# Designing a minibinder against a ToxN/AbiQ family toxin

A protein surface rich in lysine, arginine and asparagine poses a chemical problem: its side chains are flexible and well solvated, so a binder must compensate for the water it displaces. The site studied here, on a type III toxin-antitoxin system toxin of the ToxN/AbiQ family from Paenibacillus, mixed such residues with a few hydrophobic ones. All structures and outcomes below came from a structure prediction model, and binding was never measured.

Target sequence: MEKILNELKFYKVSDDYINFLRKHDTGVQMNASNNKTRPYVGILLRINEHDYYAPLSSYKPKFQKKNATFAKIYNNSEQDPVSVIKFNCMIPILSSEFTYIDFALEEKQYSALLQAEYEYIKSNQDDFLKQAENLYTKVNKGNRFLVSRSCNFKLLENIYKDFEKTT

Starting binder, a helical minibinder of 65 residues: NIYDQDDLISDLLNYLESQGYSSAEIMAKLREMIAAAKATGEYEERKLFFDGLEDYVDDYDEKNQ

Structure prediction before any mutation:
């Protein structure tokens, strides 16, 4: 029985594309994090031909509180979280604008971090997909609290393909 | 688990707006509720709810500095 379902992978996204989206929605994350291109994880959701990817971010004390906009990612050998996946900042990404991250090609310390994050995300995949879907639904239904804290998914859906016209 | 805390917060915000309060007035009311809950110990009894209110106020303050 083959279960070729959601194979989440990590991607780098082009600076020009991220900057294009940020001109329309400042909620879209900046593409640089700690002198590296921010990884995106996807596909989390496929909605009406829109493929959503969510950014990873370093763990910070502000993420200690539990809420619907993100999930903590733990290294199996560590007590404290190493990073977060930010569902509130998930975006649709054109297939022309991302590059798969091969962990083996990264510096050893960073590669080990990416591998640990991948293993945790894979182990929690169903819960993460459900959390992302619930957030998308509530934001689009106008939940005022979540809208204030999230990308404007419908706006991004209406404009992201226009990037092709400017390139 | 009858209510989603995010939905409860959204309902509160919509209610206050429907009563004609400005954004600044809503923030003042939320700060008062949070402070009172901390003083009485209610905050820890309803931690998810009040954590969400605190986040909402903090987000507003960051945007309007």
């Amino acid at each position: 029985m083959e279960k070729i379902l959601n194979e989440l992978k990590f991607y780098k996204v082009s600076d020009d594309y991220i900057n294009f989206l940020r001109k329309h929605d400042t909620g879209v994350q900046m593409n640089a994090s700690n002198n590296k291109t921010r990884p995106y994880v996807g596909i989390l959701l496929r909605i009406n031909e829109h493929d959503y990817y969510a950014p990873l971010s370093s763990y910070k004390p502000k993420f200690q509180k539990k809420n619907a906009t993100f999930a903590k990612i733990y290294n199996n050998s560590e007590q404290d979280p190493v990073s977060v996946i930010k569902f509130n900042c998930m975006i649709p990404i054109l297939s022309s604008e991302f590059t798969y991250i091969d962990f083996a090609l990264e510096e050893k310390q960073y590669s080990a971090l990416l591998q640990a994050e991948y293993e945790y995300i894979k182990s929690n995949q169903d819960d993460f997909l459900k959390q992302a879907e619930n957030l998308y639904t509530k934001v689009n239904k106008g939940n005022r609290f979540l809208v204030s804290r999230s990308c404007n998914f419908k706006l991004l859906e209406n404009i992201y393909k226009d990037f092709e016209k400017t390139t | 688990n009858i209510y989603d805390q995010d939905d409860l917060i959204s309902d509160l915000l919509n209610y206050l707006e429907s009563q004609g309060y400005s954004s600044a007035e809503i923030m003042a009311k939320l700060r008062e509720m949070i402070a009172a809950a901390k003083a009485t110990g209610e905050y820890e009894e309803r931690k998810l709810f009040f954590d969400g209110l605190e986040d909402y106020v903090d987000d507003y303050d960051e945007k309007n500095q």

Initially, binder helix 1 lay against target Lys138 and the loop from Asn143 to Leu146, while helix 3 met target Lys65, Phe145, Ser148 and Arg149. Every mutation was made in the binder, and each design was compared with the current lead, the best design up to that point.

## Helix 3 and the opening turns of helix 1

The first design combined p.Gly52His and p.Lys63Leu, and predicted affinity decreased. In helix 3, Gly52 had only grazed target Phe145, while Lys63 had donated a hydrogen bond to the backbone of target Ser148. Leucine cannot make that bond, but the model placed this binder with too little confidence to assign blame to either mutation.

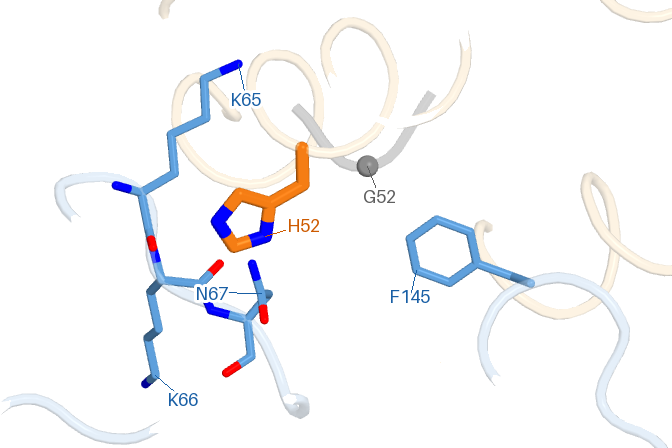
Position 52 is shown for p.Gly52His, laid onto the earlier pose near target Asn67 and Phe145, with the old residue gray, the new side chain orange and target residues blue. These views use one predicted model apiece and draw its polar contacts as dashes; the discussion ignores those that don't recur across predictions.

The mutation p.Asp6Trp was disfavored by the calculation. Asp6, in helix 1, had rested against target Phe145 and Leu146, its backbone hydrogen-bonded to Asn143. No reliable pose emerged with tryptophan, whose large indole may not have fitted so close to the loop.

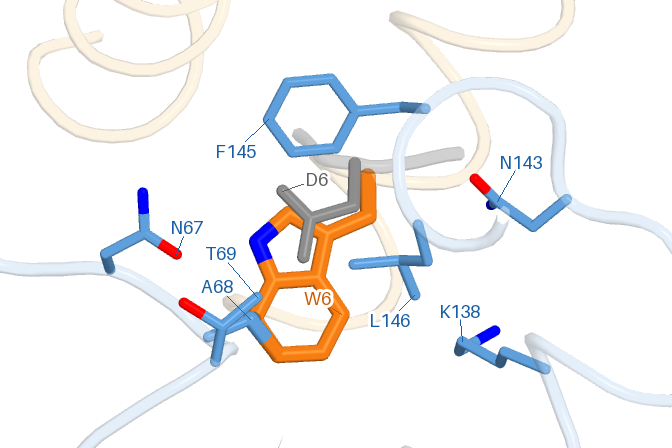
The site of p.Asp6Trp is shown with target Lys138, Asn143, Phe145 and Leu146.

With p.Tyr3Asp, the modelled interface improved. Tyr3, near the start of helix 1, had made no lasting contact, whereas Asp3 hydrogen-bonded to target Asn134 and, through its backbone, to Lys138. A short acidic side chain plausibly suited this polar, positive patch, and the design became the current lead.

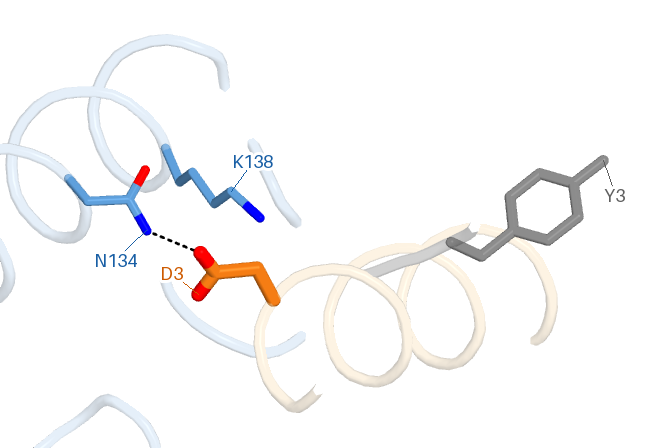
The old binder is laid onto the new pose to show p.Tyr3Asp beside target Asn134 and Lys138.

Together, p.Asp7Glu and p.Ser10Asp were expected to reduce affinity. Asp7 had formed a salt bridge with target Lys138 and a hydrogen bond with Asn143, but the longer glutamate hardly reached either. Asp10 kept the serine's contacts with Asn143 and the Arg144 backbone. Binder Asp3 and Asp6 gained salt bridges to Lys138, although Asp3 released target Asn134. The contacts pointed to position 7, but neither helix 1 mutation was tested alone.

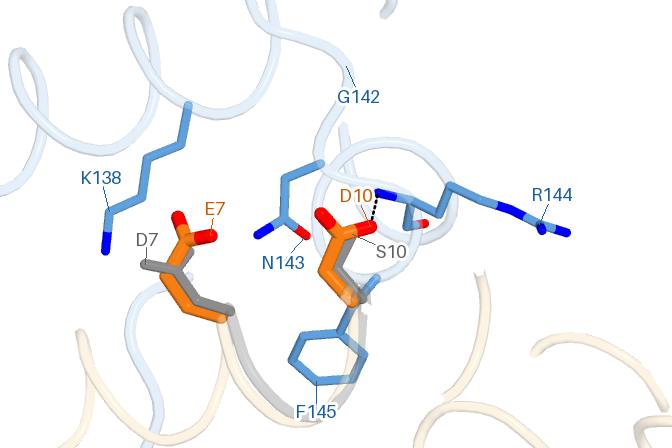
Mutations p.Asp7Glu and p.Ser10Asp are shown with target Lys138, Asn143 and Arg144.

The binder carrying p.Lys63Arg was less likely to bind, by the model. Arginine preserved the charge but only brushed target Ser148, losing the lysine's hydrogen bond. Despite a new bond between binder Asp55 and target Asn67, the result suggested that the geometry of this donor mattered.

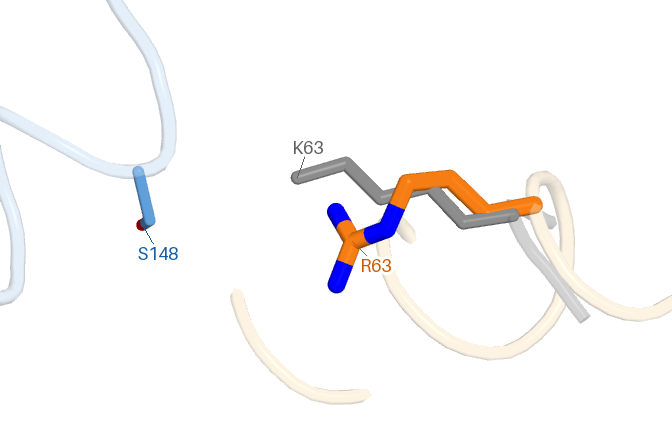
The mutation p.Lys63Arg is shown next to target Ser148.

## The middle of helix 1 and the Asn143–Leu146 loop

Predicted affinity fell sharply with p.Ile9Glu. Ile9 had packed against target Phe145, and the glutamate variant could not be positioned confidently. A carboxylate would probably pay a desolvation cost against an aromatic ring without finding a charged partner.

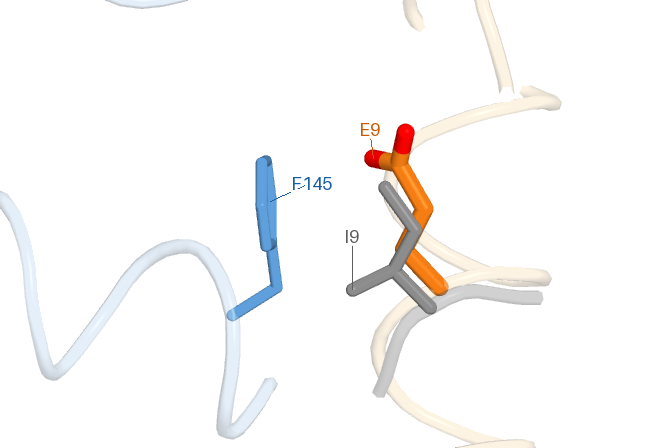
The mutation p.Ile9Glu is shown with target Phe145.

The calculation strongly disfavored p.Ser10Arg. Ser10 had sat against target Asn143 and hydrogen-bonded to the Arg144 backbone, whereas arginine left the pose uncertain. Since aspartate had retained those contacts, excess length or positive charge beside a basic loop was a plausible cause.

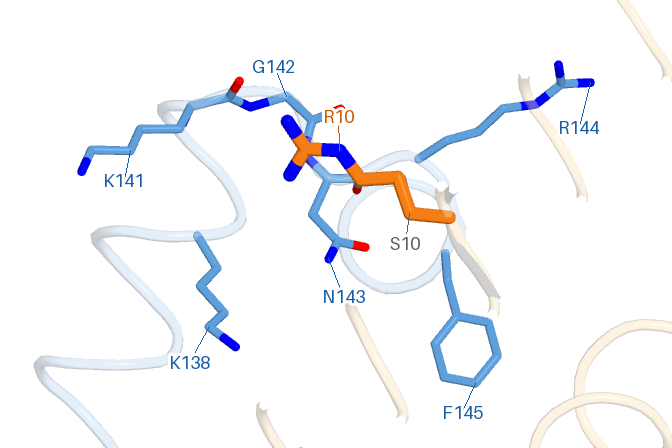
The p.Ser10Arg variant is laid onto the earlier pose among target Lys138, Asn143 and Arg144.

## Both helices around Phe145

The pair p.Gly52Tyr and p.Asp55Ser was expected to enhance affinity. Where glycine had offered almost nothing, Tyr52 packed against target Asn67 and Phe145 and hydrogen-bonded to the Ala68 backbone. Ser55 replaced the aspartate's salt bridges to target Lys65 and Arg149 with a hydrogen bond to Arg149. Helix 1 also adjusted: Asp6 gained a salt bridge to target Lys138, while Ile2 left target Asn67. Both mutations were carried forward, their separate contributions unknown.

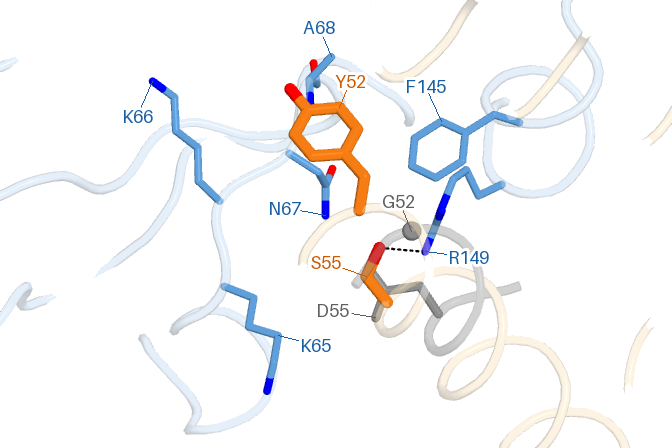
Mutations p.Gly52Tyr and p.Asp55Ser are shown with target Lys65, Asn67, Ala68, Phe145 and Arg149.

Predicted affinity increased with p.Asp6Ala, which joined the current lead. Alanine gave up the salt bridge to target Lys138 but kept the backbone bond to Asn143 and the packing on Phe145 and Leu146. Binder Lys47 also came near the like-charged target Lys65. Taken with the tryptophan result, this suggested that position 6 preferred a small, nonpolar, helix-forming residue.

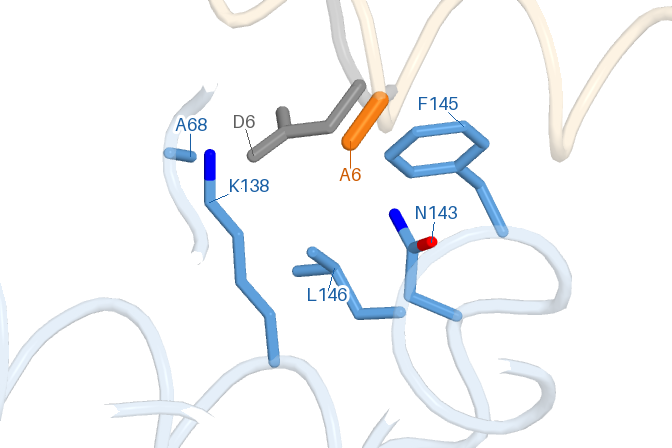
The mutation p.Asp6Ala is shown with target Lys138, Asn143, Phe145 and Leu146.

The modelled interface deteriorated markedly with p.Ile9Phe. Like isoleucine, phenylalanine packed on target Phe145, but binder Ala6 lost contact with that ring and Ser10 stopped packing on target Arg144. The larger side chain may have displaced its neighbors, so hydrophobicity alone appeared insufficient.

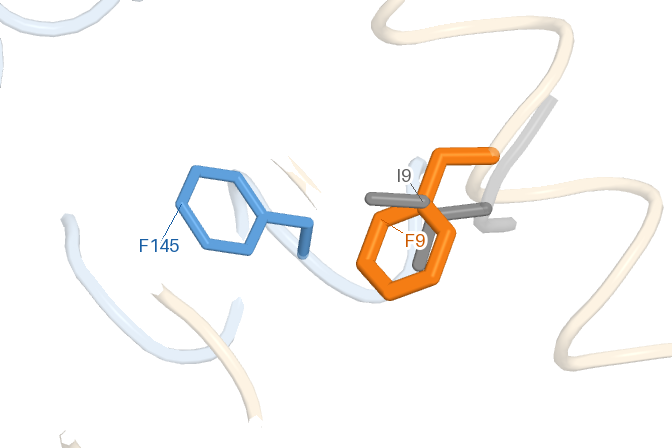
The mutation p.Ile9Phe is shown against target Phe145.

## The edges at Arg144, Lys66 and Ser148

Combining p.Glu17Gln and p.Leu48Ala made the binder much less likely to bind, by the model. Glu17, in helix 1, had formed a salt bridge with target Arg144, while Leu48, in helix 3, had lightly touched target Lys66. No dependable pose remained. Neutralizing the glutamate was one possible cause, and weakening the binder's own packing by shortening the leucine was another.

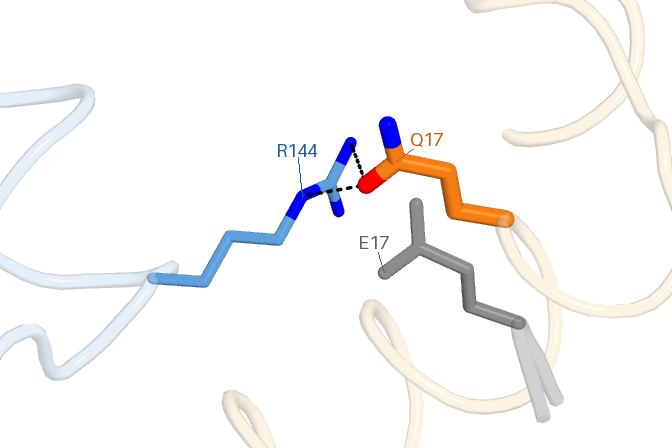
The mutation p.Glu17Gln is shown beside target Arg144.

On its own, p.Lys63Leu was expected to reduce affinity greatly. The hydrogen bond to the target Ser148 backbone disappeared, leucine found no stable contact, and binder Ser55 lost its bond to target Arg149. As with arginine, the lysine's amine seemed difficult to replace.

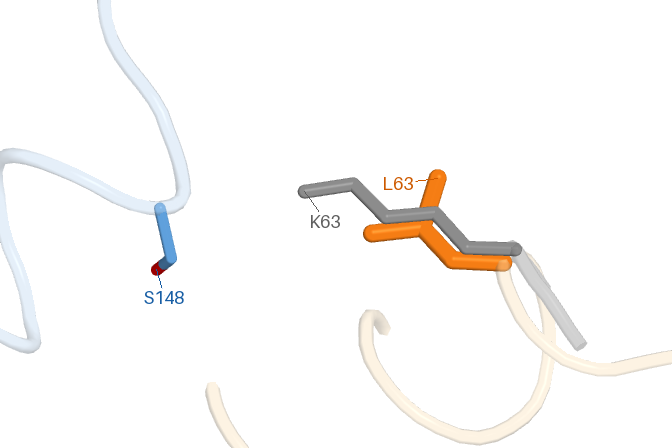
The mutation p.Lys63Leu is shown near target Ser148.

## The Lys65–Ala68 loop and its neighbors

A large decrease in predicted affinity followed p.Tyr52Arg. The tyrosine had contacted target Asn67, Ala68 and Phe145, but arginine gave no trustworthy pose. A positive charge near target Lys65 and Lys66 may have been repelled.

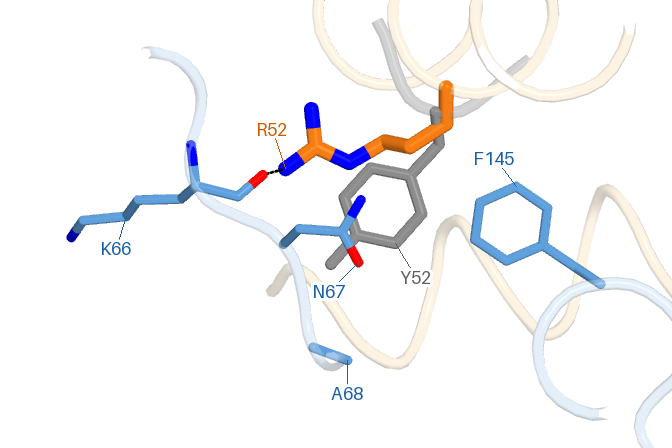
The mutation p.Tyr52Arg is shown with target Lys66, Asn67, Ala68 and Phe145.

The calculation favored p.Ile2Val with p.Tyr52Gly, and this design became the current lead. Ile2 had lacked a persistent contact, whereas Val2 packed against target Lys66, Asn67 and Ala68. The restored glycine only skimmed target Phe145 and Arg149, surrendering the tyrosine's contacts, but binder Gln5 gained a hydrogen bond to the Lys66 backbone and Asp3 packed on target Asn134 and Lys138. Removing the ring may have let helix 1 approach the loop, although the mutations were not separated.

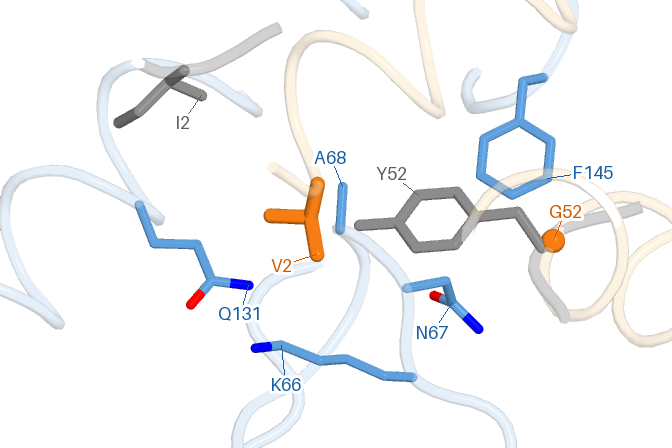
The old binder is laid onto the new pose to show p.Ile2Val and p.Tyr52Gly with target Lys66, Asn67, Ala68 and Phe145.

With p.Asp3Leu and p.Gly52Ile, the modelled interface deteriorated severely. Leu3 packed on target Ala68, Asn134 and Lys138 but could not keep the aspartate's hydrogen bond to Asn134. Ile52 packed on target Phe145, which glycine had scarcely met. Meanwhile, binder Gln5 lost its bonds to the target Lys66 and Ala68 backbones. The added nonpolar contact apparently failed to repay these losses, and either mutation could have been responsible.

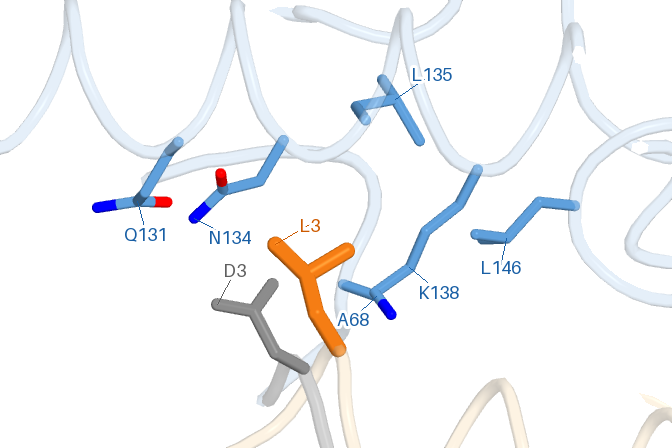
The mutation p.Asp3Leu is shown with target Ala68, Asn134 and Lys138.

The charge reversals p.Asp51Lys and p.Glu54Lys were strongly disfavored by the calculation. Both acidic helix 3 residues had lain against target Lys65. Lys51 still touched it, Lys54 made no sustained contact, and binder Gln5 again lost its bonds to the target backbone. Repulsion from this basic loop was a likely explanation.

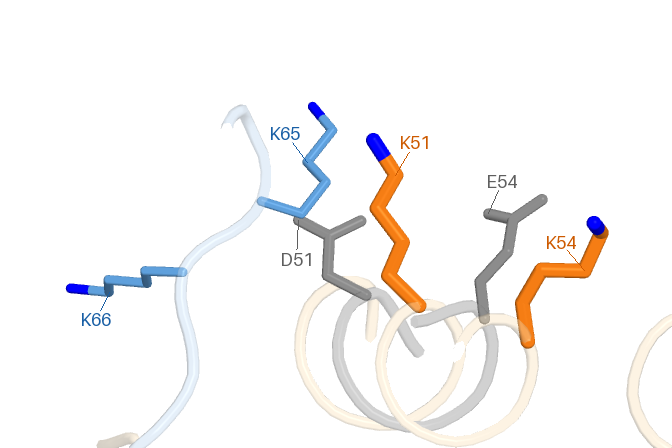
Mutations p.Asp51Lys and p.Glu54Lys are shown with target Lys65 and Lys66.

## What the site asked of a binder

The best design overall carried p.Ile2Val, p.Tyr3Asp, p.Asp6Ala and p.Asp55Ser, with position 52 returned to glycine. Its interface was modelled with confidence, and its predicted affinity was far above that of the starting binder.

Final sequence: NVDDQADLISDLLNYLESQGYSSAEIMAKLREMIAAAKATGEYEERKLFFDGLESYVDDYDEKNQ

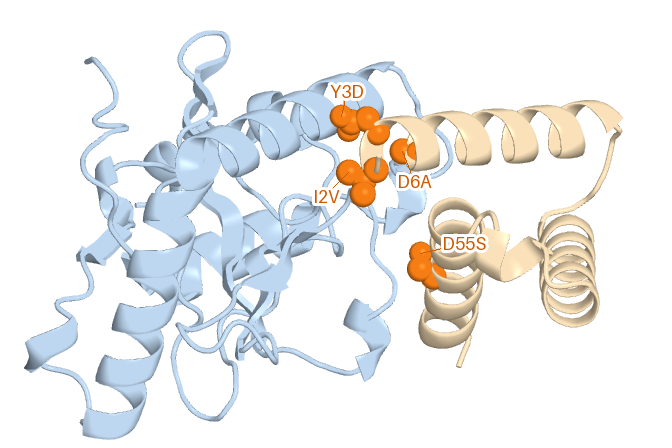
The whole final complex is shown with the target pale blue, the binder pale orange and the side chains that differ from the start as orange spheres.

The predictions favored a closely fitted nonpolar center on target Phe145 and Leu146, with small Ala6 and aliphatic Ile9 from the binder. Around it, they favored short polar residues: Asp3 and Asp7 toward target Asn134, Lys138 and Asn143, and Ser10 at the Arg144 backbone. Binder Lys63, bonded to the target Ser148 backbone, was preferred to both arginine and leucine.

Evidence from paired mutations was less direct. It supported binder Val2 and Gly52, which accompanied Gln5 bonding to the target Lys66–Ala68 backbone, along with Ser55 beside target Arg149 and acidic residues at positions 17, 51 and 54 facing target Arg144 and Lys65. The calculations argued against large aromatic side chains at binder positions 6 and 9, a carboxylate at 9, and added positive charge at 10, 52, or 51 and 54 together.